Designing a minibinder against a DUF7513 domain-containing protein

The target is a DUF7513 domain-containing protein from Halobacteriales.

Target sequence: MSLLDKYTKGWSFRTNKPSFSEGDEIAVFVTGMEDGTPIARIGDSKLRLPDAPAGLVDKRVLLRVTSFDDNNHLGEAEYVETVGESAF

Starting binder sequence: SKEEAEEVLKAIKEIYEIVKKKGEKPGSNPKFLWEYMKQLLTGYISEESFEIRFKRFKKKYKYKYKSFLEFILNFLLFLIEELEEYIKNQ

Folding the sequences together gives this model.
């Protein structure tokens, strides 16, 4: 074990940027809005929610992924239902 | 690498500010805030790295926080400090 291993022990960075596949169902927080569209940020990846109802920011929602671009880590998902409280 | 660590450090500092702002609002739920923080951290460090640091943090902070929000924020500061030491020694 090198001296460098002493300082780096237990660190492993960016094992994978989050990826999703068409048809995945996930429960995640809506974290913000971009151009009027709700966004769920998961690490360095984003899912856009076109046609989702208003007022979802800071709520946990069930999404179904409809597309995901692995090169840009950007995707789209359809809103299924709100599953969390809005207690933020 | 040092470059990856610097990117992760920047992200964790941003997450700290987001979590602090949301947790200071009246009626915030710390359990949801913990899960929200974990969602934002996804993929920046491995699950193993997270668990190792969380275990160390719990030993250091046993009985030292007044609220769960304080616990969450101090965990993020602990990650920042350890990551800054890693970068310094690269």
């Amino acid at each position: 074990m090198s001296l460098l291993d002493k300082y780096t022990k237990g660190w492993s960075f960016r094992t994978n940027k989050p990826s999703f596949s068409e048809g995945d169902e996930i429960a995640v927080f809506v974290t913000g809005m971009e151009d009027g569209t709700p966004i769920a940020r998961i690490g360095d990846s984003k899912l856009r929610l076109p046609d989702a109802p208003a007022g979802l920011v800071d709520k946990r929602v069930l999404l179904r992924v409809t597309s995901f671009d692995d090169n840009n880590h950007l995707g789209e998902a359809e809103y299924v239902e709100t599953v969390g409280e809005s207690a933020f | 690498s040092k470059e990856e660590a610097e990117e992760v450090l920047k992200a964790i500092k941003e997450i700290y500010e987001i979590v602090k702002k949301k947790g200071e609002k009246p009626g915030s739920n710390p359990k949801f805030l913990w899960e929200y923080m974990k969602q934002l951290l996804t993929g920046y460090i491995s699950e193993e790295s997270f668990e190792i640091r969380f275990k160390r943090f719990k030993k250091k902070y046993k009985y030292k926080y007044k609220s769960f929000l304080e616990f969450i924020l101090n965990f993020l500061l602990f990650l920042i400090e350890e990551l800054e030491e890693y970068i310094k020694n690269q």

All structures and binding changes described here are computed predictions, not laboratory measurements.

Variant 1. With the starting design as the baseline, what do L79M, E82F and L83S do to the binder's fourth helix? Prediction: the variant scores level with the baseline, which stays in place. Leu83 packs against Trp11 and Phe13, aromatic residues in a target loop, whereas the small, polar Ser83 only grazes Phe13. Position 82 goes the other way: glutamate hardly reaches Trp11, but phenylalanine lies against both rings. Met79 loses the faint touch that leucine had with Trp11. Hydrophobic contact gained at 82 may offset what is given up at 83.

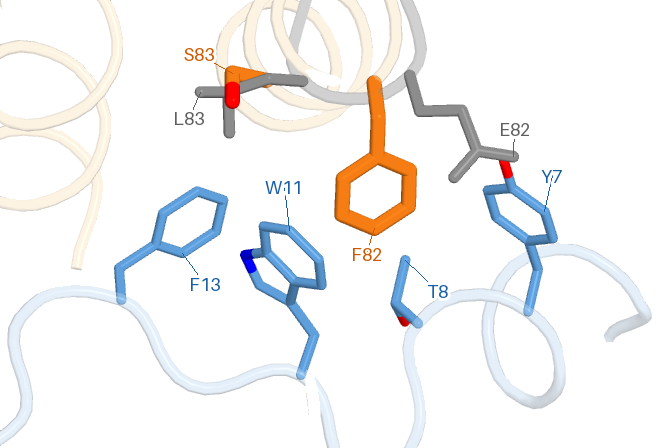
E82F and L83S near target Tyr7, Thr8, Trp11 and Phe13, with old side chains in gray, new ones in orange and target residues in blue. The close-ups each come from a single predicted structure, whose polar contacts are dashed; the text follows the consensus of the predictions, so the two can differ.

Variant 2. How does the binder respond to P26Y in helix 1, Y44F in the loop after helix 2, and R53H in helix 3? Prediction: together they boost binding, and this variant becomes the baseline. Pro26 has no stable contact, while Tyr26 hydrogen-bonds to target Asp58 and packs against it and Phe88. The binder's Tyr36 also picks up a hydrogen bond to Asp58. Phe44 gives up tyrosine's hydrogen bonds to target Arg41 and Asp44, but keeps its packing and its backbone bond to Arg14. His53 stays against Trp11 without arginine's bonds to the target backbone at Lys9 and Gly10. The new contacts around Asp58 are a plausible source of the gain, though no single mutation can be credited.

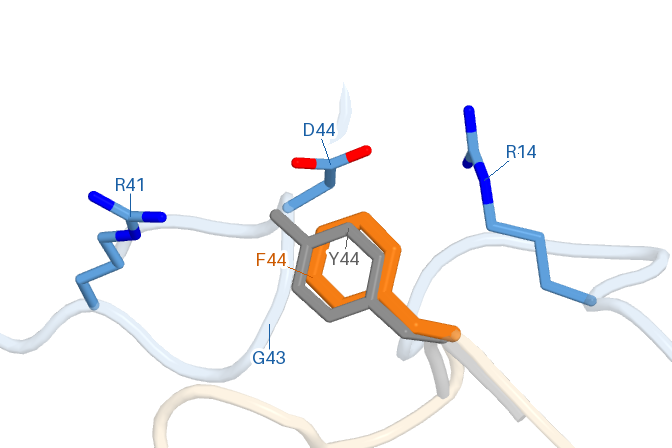
Y44F with target Arg14, Arg41, Gly43 and Asp44.

Variant 3. What follows from F32V and Y36K in helix 2, together with I52V in helix 3? Prediction: the variant scores far below the baseline and is discarded. In the baseline, Phe32 packs on target Phe29 and Phe88, and Tyr36 covers Phe29 and Thr31 while bonding to Asp58. Ile52 merely brushes Gly10. The model cannot place the variant on the target with confidence, so its contacts are unknown. Replacing both aromatic rings with a short valine and a flexible, charged lysine probably removes much of the surface that fits against Phe29.

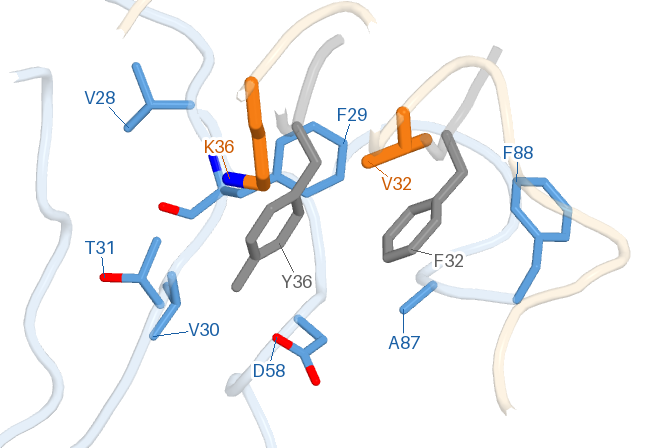
Y36K and F32V, with the variant laid onto the earlier design's pose, beside target Phe29, Thr31, Asp58 and Phe88.

Variant 4. Where do V8Y and K22N in helix 1, combined with Y36H, leave the design? Prediction: binding is greatly diminished, so the baseline is kept. Tyr8 adds Trp11 to valine's contact with target Phe13. Asn22, shorter and uncharged, cannot maintain lysine's salt bridge to Asp58. His36 still hydrogen-bonds to Asp58 but no longer covers Thr31. The binder's Tyr26 also lets go of Asp58, and its Glu14 loses a salt bridge to target Arg41. A looser hold around Asp58 may explain the drop, and a hydrogen bond from position 36 is evidently not enough to prevent it.

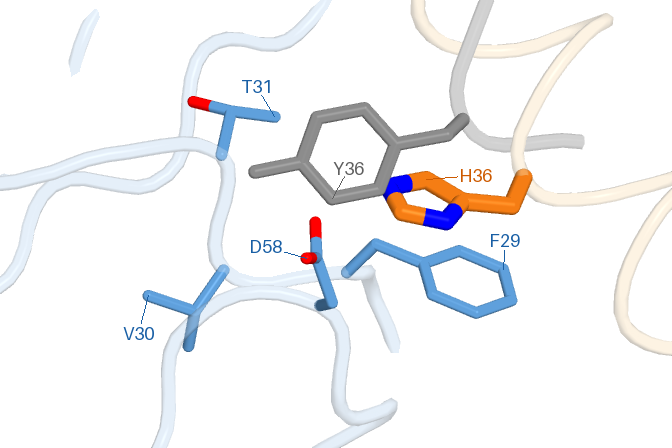
Y36H with target Phe29, Val30, Thr31 and Asp58.

Variant 5. What is the effect of E14G and Y26E in helix 1, with L79N in helix 4? Prediction: this combination falls far below the baseline and is not kept. Gly14 has no side chain to pair with target Arg41, and glycine also tends to destabilize helices. Glu26 makes none of tyrosine's contacts with Asp58 and Phe88, perhaps because its negative charge is unwelcome near the aspartate. Binder Tyr36 loses Asp58 too. Asn79, like leucine, only skims Trp11, which makes the helix 1 mutations the likelier causes.

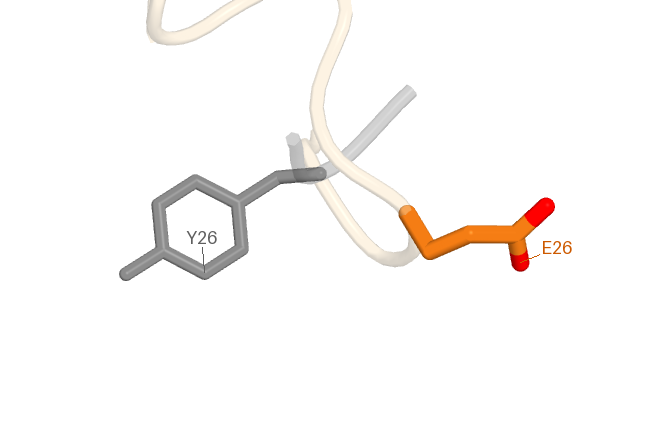
Y26E, with the old binder laid onto the new pose and no target residue near enough to be drawn.

Variant 6. How do E4Q in helix 1 and F32M and Y36W in helix 2 fare together? Prediction: they sharply diminish binding, and the baseline stands. Gln4 rests on target Phe13 just as glutamate does. Met32 keeps phenylalanine's contacts with Phe29 and Phe88 and adds Ser86. The bulkier Trp36 still covers Phe29 and Thr31 and reaches Phe88, but it neither packs on Asp58 nor bonds to it. That is the most conspicuous loss, although these three mutations cannot be separated here.

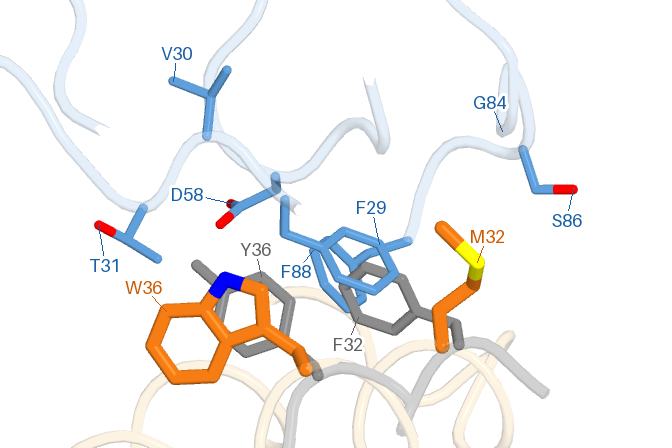
Y36W and F32M among target Phe29, Thr31, Asp58, Ser86 and Phe88.

Variant 7. What happens with Y36F alone, which removes a hydroxyl from helix 2? Prediction: the variant scores below the baseline, so tyrosine stays. Phe36 preserves the packing on target Phe29 and Thr31, but both the hydrogen bond and the packing with Asp58 disappear. Because nothing else is mutated, the comparison isolates the hydroxyl. Tyrosine seems to suit this site by doing two jobs, laying a ring on the target's strand and offering a hydrogen-bond donor to a nearby carboxylate.

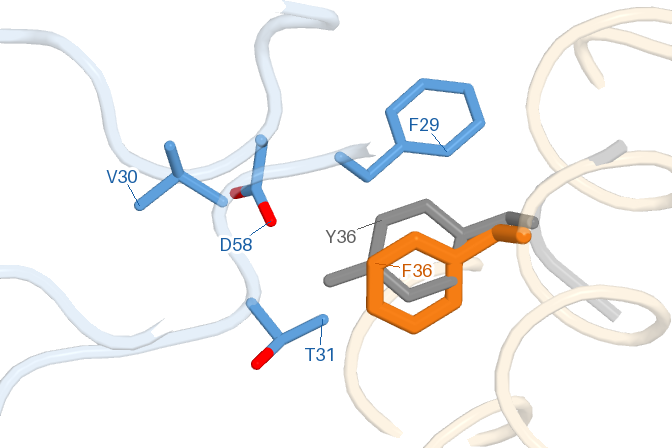
Y36F with target Phe29, Val30, Thr31 and Asp58.

Variant 8. Does A5V, a slightly larger side chain in helix 1, make a difference? Prediction: binding is essentially unchanged, and Ala5 is retained. Alanine and valine both pack against target Phe13, while the binder's neighboring Glu4 loses its contact with that ring in the variant. There appears to be room for the extra methyl groups, but they find no new partner.

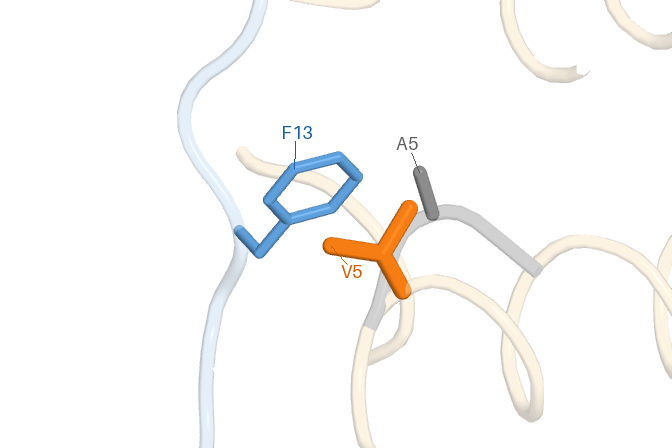
A5V next to target Phe13.

Variant 9. What about T42Q, in the loop that follows helix 2? Prediction: the variant scores about the same as the baseline and is not adopted. Threonine packs against target Pro18 and Ile42, and glutamine does likewise. Its longer side chain forms no hydrogen bond to the target, so this looks like an even exchange of one polar residue for another.

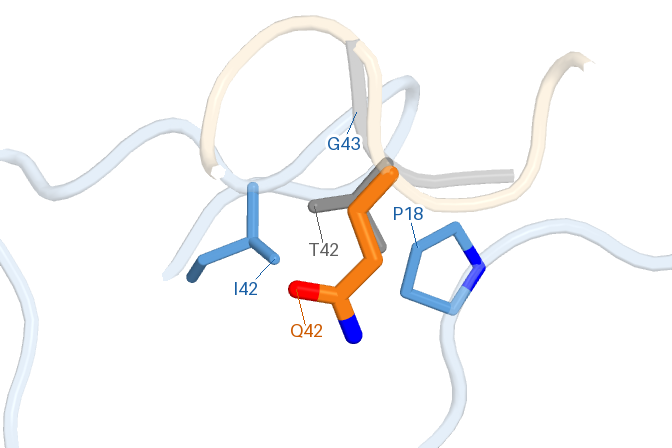
T42Q with target Pro18, Ile42 and Gly43.

Variant 10. How does I18Q, which turns a hydrophobic helix 1 residue polar, affect the design? Prediction: it diminishes binding, and isoleucine remains. Ile18 only grazes target Arg41, and Gln18 has no lasting contact, so the direct change is small. Elsewhere, however, binder Glu14 loses its salt bridge to Arg41, and Tyr36 comes away from Asp58. Isoleucine may help hold the first two helices in position, which shows how a residue could matter with very little target contact of its own.

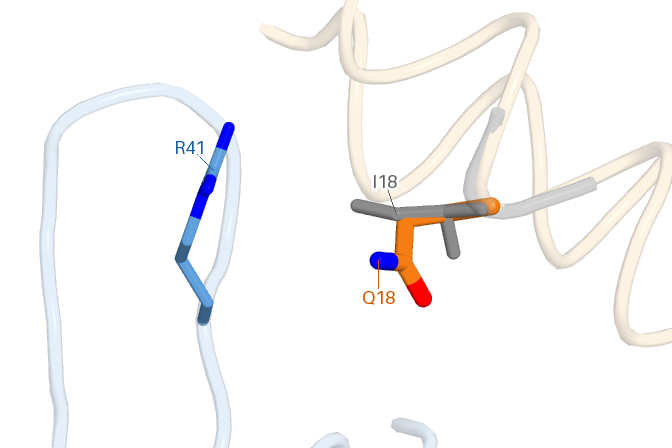
I18Q near target Arg41.

Variant 11. What does a larger ring do in helix 4, with Y86W? Prediction: the variant scores on a par with the baseline, which keeps Tyr86. Both side chains pack against target Trp11 and Phe13, and the other contacts are unchanged. Either aromatic residue seems able to cover this hydrophobic patch, with no evident reward for extra size.

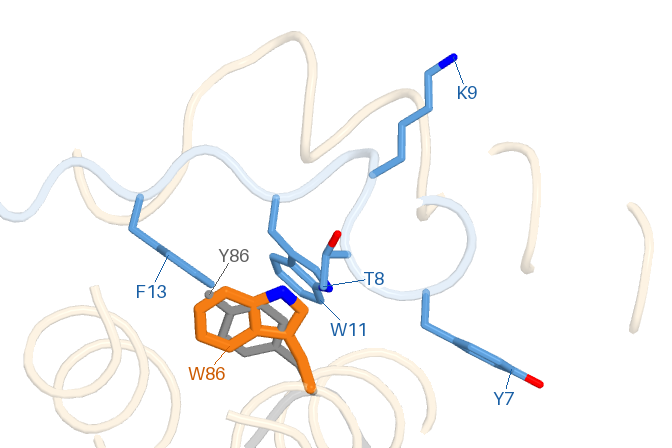
Y86W with target Tyr7, Thr8, Lys9, Trp11 and Phe13.

Variant 12. What does F32M do by itself in helix 2? Prediction: it boosts binding, and Met32 joins the baseline. Phenylalanine packs on target Phe29 and Phe88. Methionine keeps Phe29 and, in place of Phe88, lies along the target's C-terminal stretch from Gly84 to Ala87. Phe88 now meets binder Lys22 and Ser28, and Lys22 gains a hydrogen bond to the backbone of Thr31. Binder Tyr26 leaves Asp58, so that particular bond looks dispensable. A flexible hydrophobic side chain may let the target's tail settle more closely than a rigid ring does. The result also suggests that the drop in variant 6 arose from Y36W, E4Q or the combination.

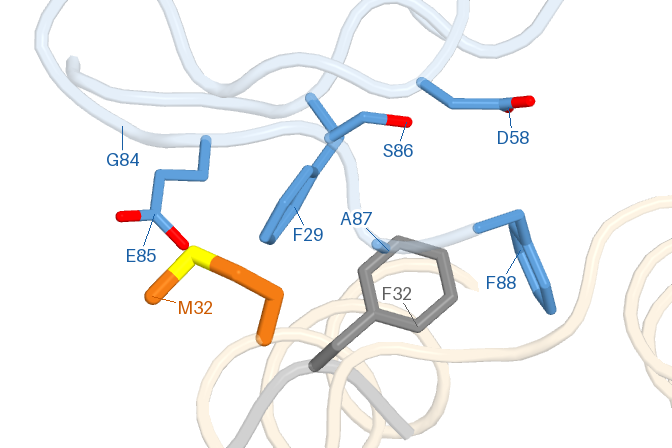
F32M with target Phe29, Asp58 and the stretch from Gly84 to Phe88.

Variant 13. How does E82Y in helix 4 compare with the new baseline? Prediction: there is no real change in binding, and Glu82 stays. Where glutamate scarcely meets target Trp11, tyrosine packs against it and hydrogen-bonds to the backbone of Lys9. Binder Ile12 and Leu79 also settle on Trp11. Meanwhile, packing is lost between binder Glu4 and Phe13, Ser28 and Phe88, and Tyr36 and Asp58. The local gains may be canceled by these losses elsewhere.

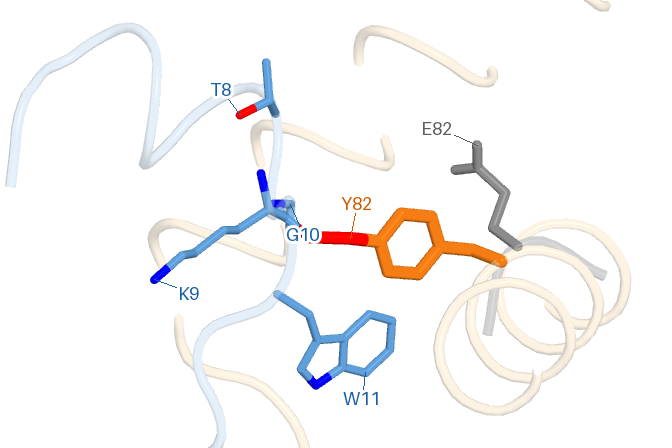
E82Y with target Thr8, Lys9, Gly10 and Trp11.

Variant 14. What comes of Y26D in helix 1 with E82L and Y86K in helix 4? Prediction: the variant lands far below the baseline and is set aside. Asp26 loses tyrosine's packing on target Phe88, and the nearby binder Ser28 loses that ring as well. Leu82 gains contact with Trp11, but Lys86 only brushes the Trp11 and Phe13 rings that tyrosine covered. Two aromatic contacts have been exchanged for charged side chains, and either exchange could be responsible. As in variant 5, an acidic residue at 26 finds no stable partner.

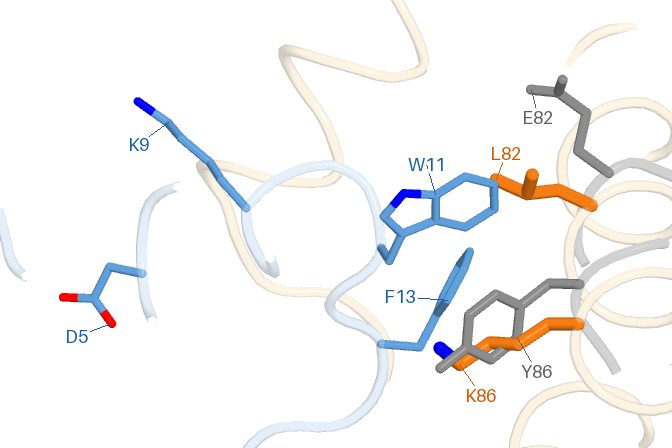
Y86K and E82L with target Asp5, Lys9, Trp11 and Phe13.

Variant 15. What results from G27D, in the loop after helix 1, plus F44T and I45V in the loop after helix 2? Prediction: binding diminishes greatly, leaving the baseline as it is. Gly27 lightly touches target Ala87 and Phe88, whereas Asp27 makes no steady contact. Thr44 loses phenylalanine's packing on Gly43 and Asp44, along with the backbone hydrogen bond to Arg14. Val45 keeps Trp11 but falls short of Phe13. The smaller side chains may leave the binder's loop poorly seated, though replacing a flexible glycine could contribute too.

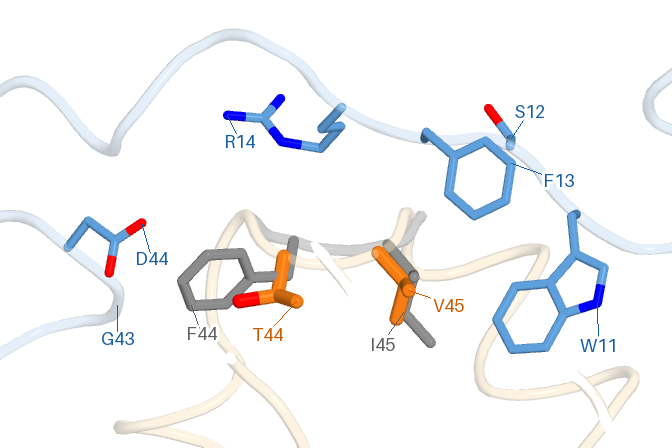
I45V and F44T with target Trp11, Phe13, Arg14, Gly43 and Asp44.

Variant 16. And what of V8F in helix 1, combined with the loop mutations F44Y and I45E? Prediction: the variant roughly matches the baseline and does not replace it. Phe8 packs on target Trp11 as well as valine's partner Phe13. Tyr44 behaves like phenylalanine, keeping the backbone bond to Arg14 and the packing on Gly43 and Asp44. Glu45 makes only glancing contacts where isoleucine packed on Trp11 and Phe13. The larger residue at 8 may make up for that loss. Compared with variant 15, this hints that a ring at 44 matters more than isoleucine at 45.

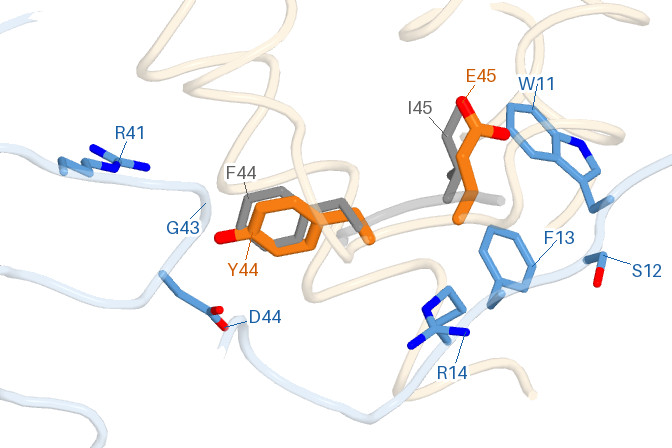
F44Y and I45E with target Trp11, Phe13, Arg14, Arg41, Gly43 and Asp44.

The best design overall is variant 12, which carries P26Y, F32M, Y44F and R53H. It scores far above the starting design, and its interface is predicted with confidence.

Final binder sequence: SKEEAEEVLKAIKEIYEIVKKKGEKYGSNPKMLWEYMKQLLTGFISEESFEIHFKRFKKKYKYKYKSFLEFILNFLLFLIEELEEYIKNQ

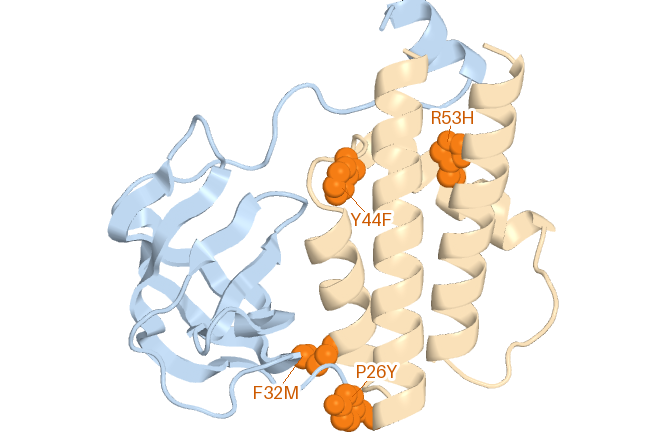
The whole final complex, with the target in pale blue, the binder in pale orange and the side chains that differ from the start as orange spheres.

For this target, the predictions favor a binder that covers two hydrophobic areas and holds their polar edges. The first area is target Phe29, Thr31 and the C-terminal tail. Here the binder does best with tyrosine at 36, whose hydroxyl reaches Asp58, and flexible methionine at 32. Tyr26 packs on target Phe88, and Lys22 supplies a positive charge for Asp58. The second area, target Trp11 and Phe13, is covered by hydrophobic binder residues at 5, 8, 45, 83 and 86. It accepts several substitutions, including tryptophan at 86, but added bulk brings no predicted gain.

Between these areas, the favored designs keep an aromatic residue at binder position 44, with its backbone bonded to target Arg14. They also retain Gln39 against the target's backbone, Glu14 paired with Arg41, and Ile18 as a likely support. The predictions argue against removing the hydroxyl at 36 or putting glutamine at 18. With less certainty, since these were tried only in combinations, they also disfavor other replacements of Tyr36, acidic residues at 26 or 27, small side chains at 32 or 44, lysine at 86, and the loss of the salt bridges from 14 and 22.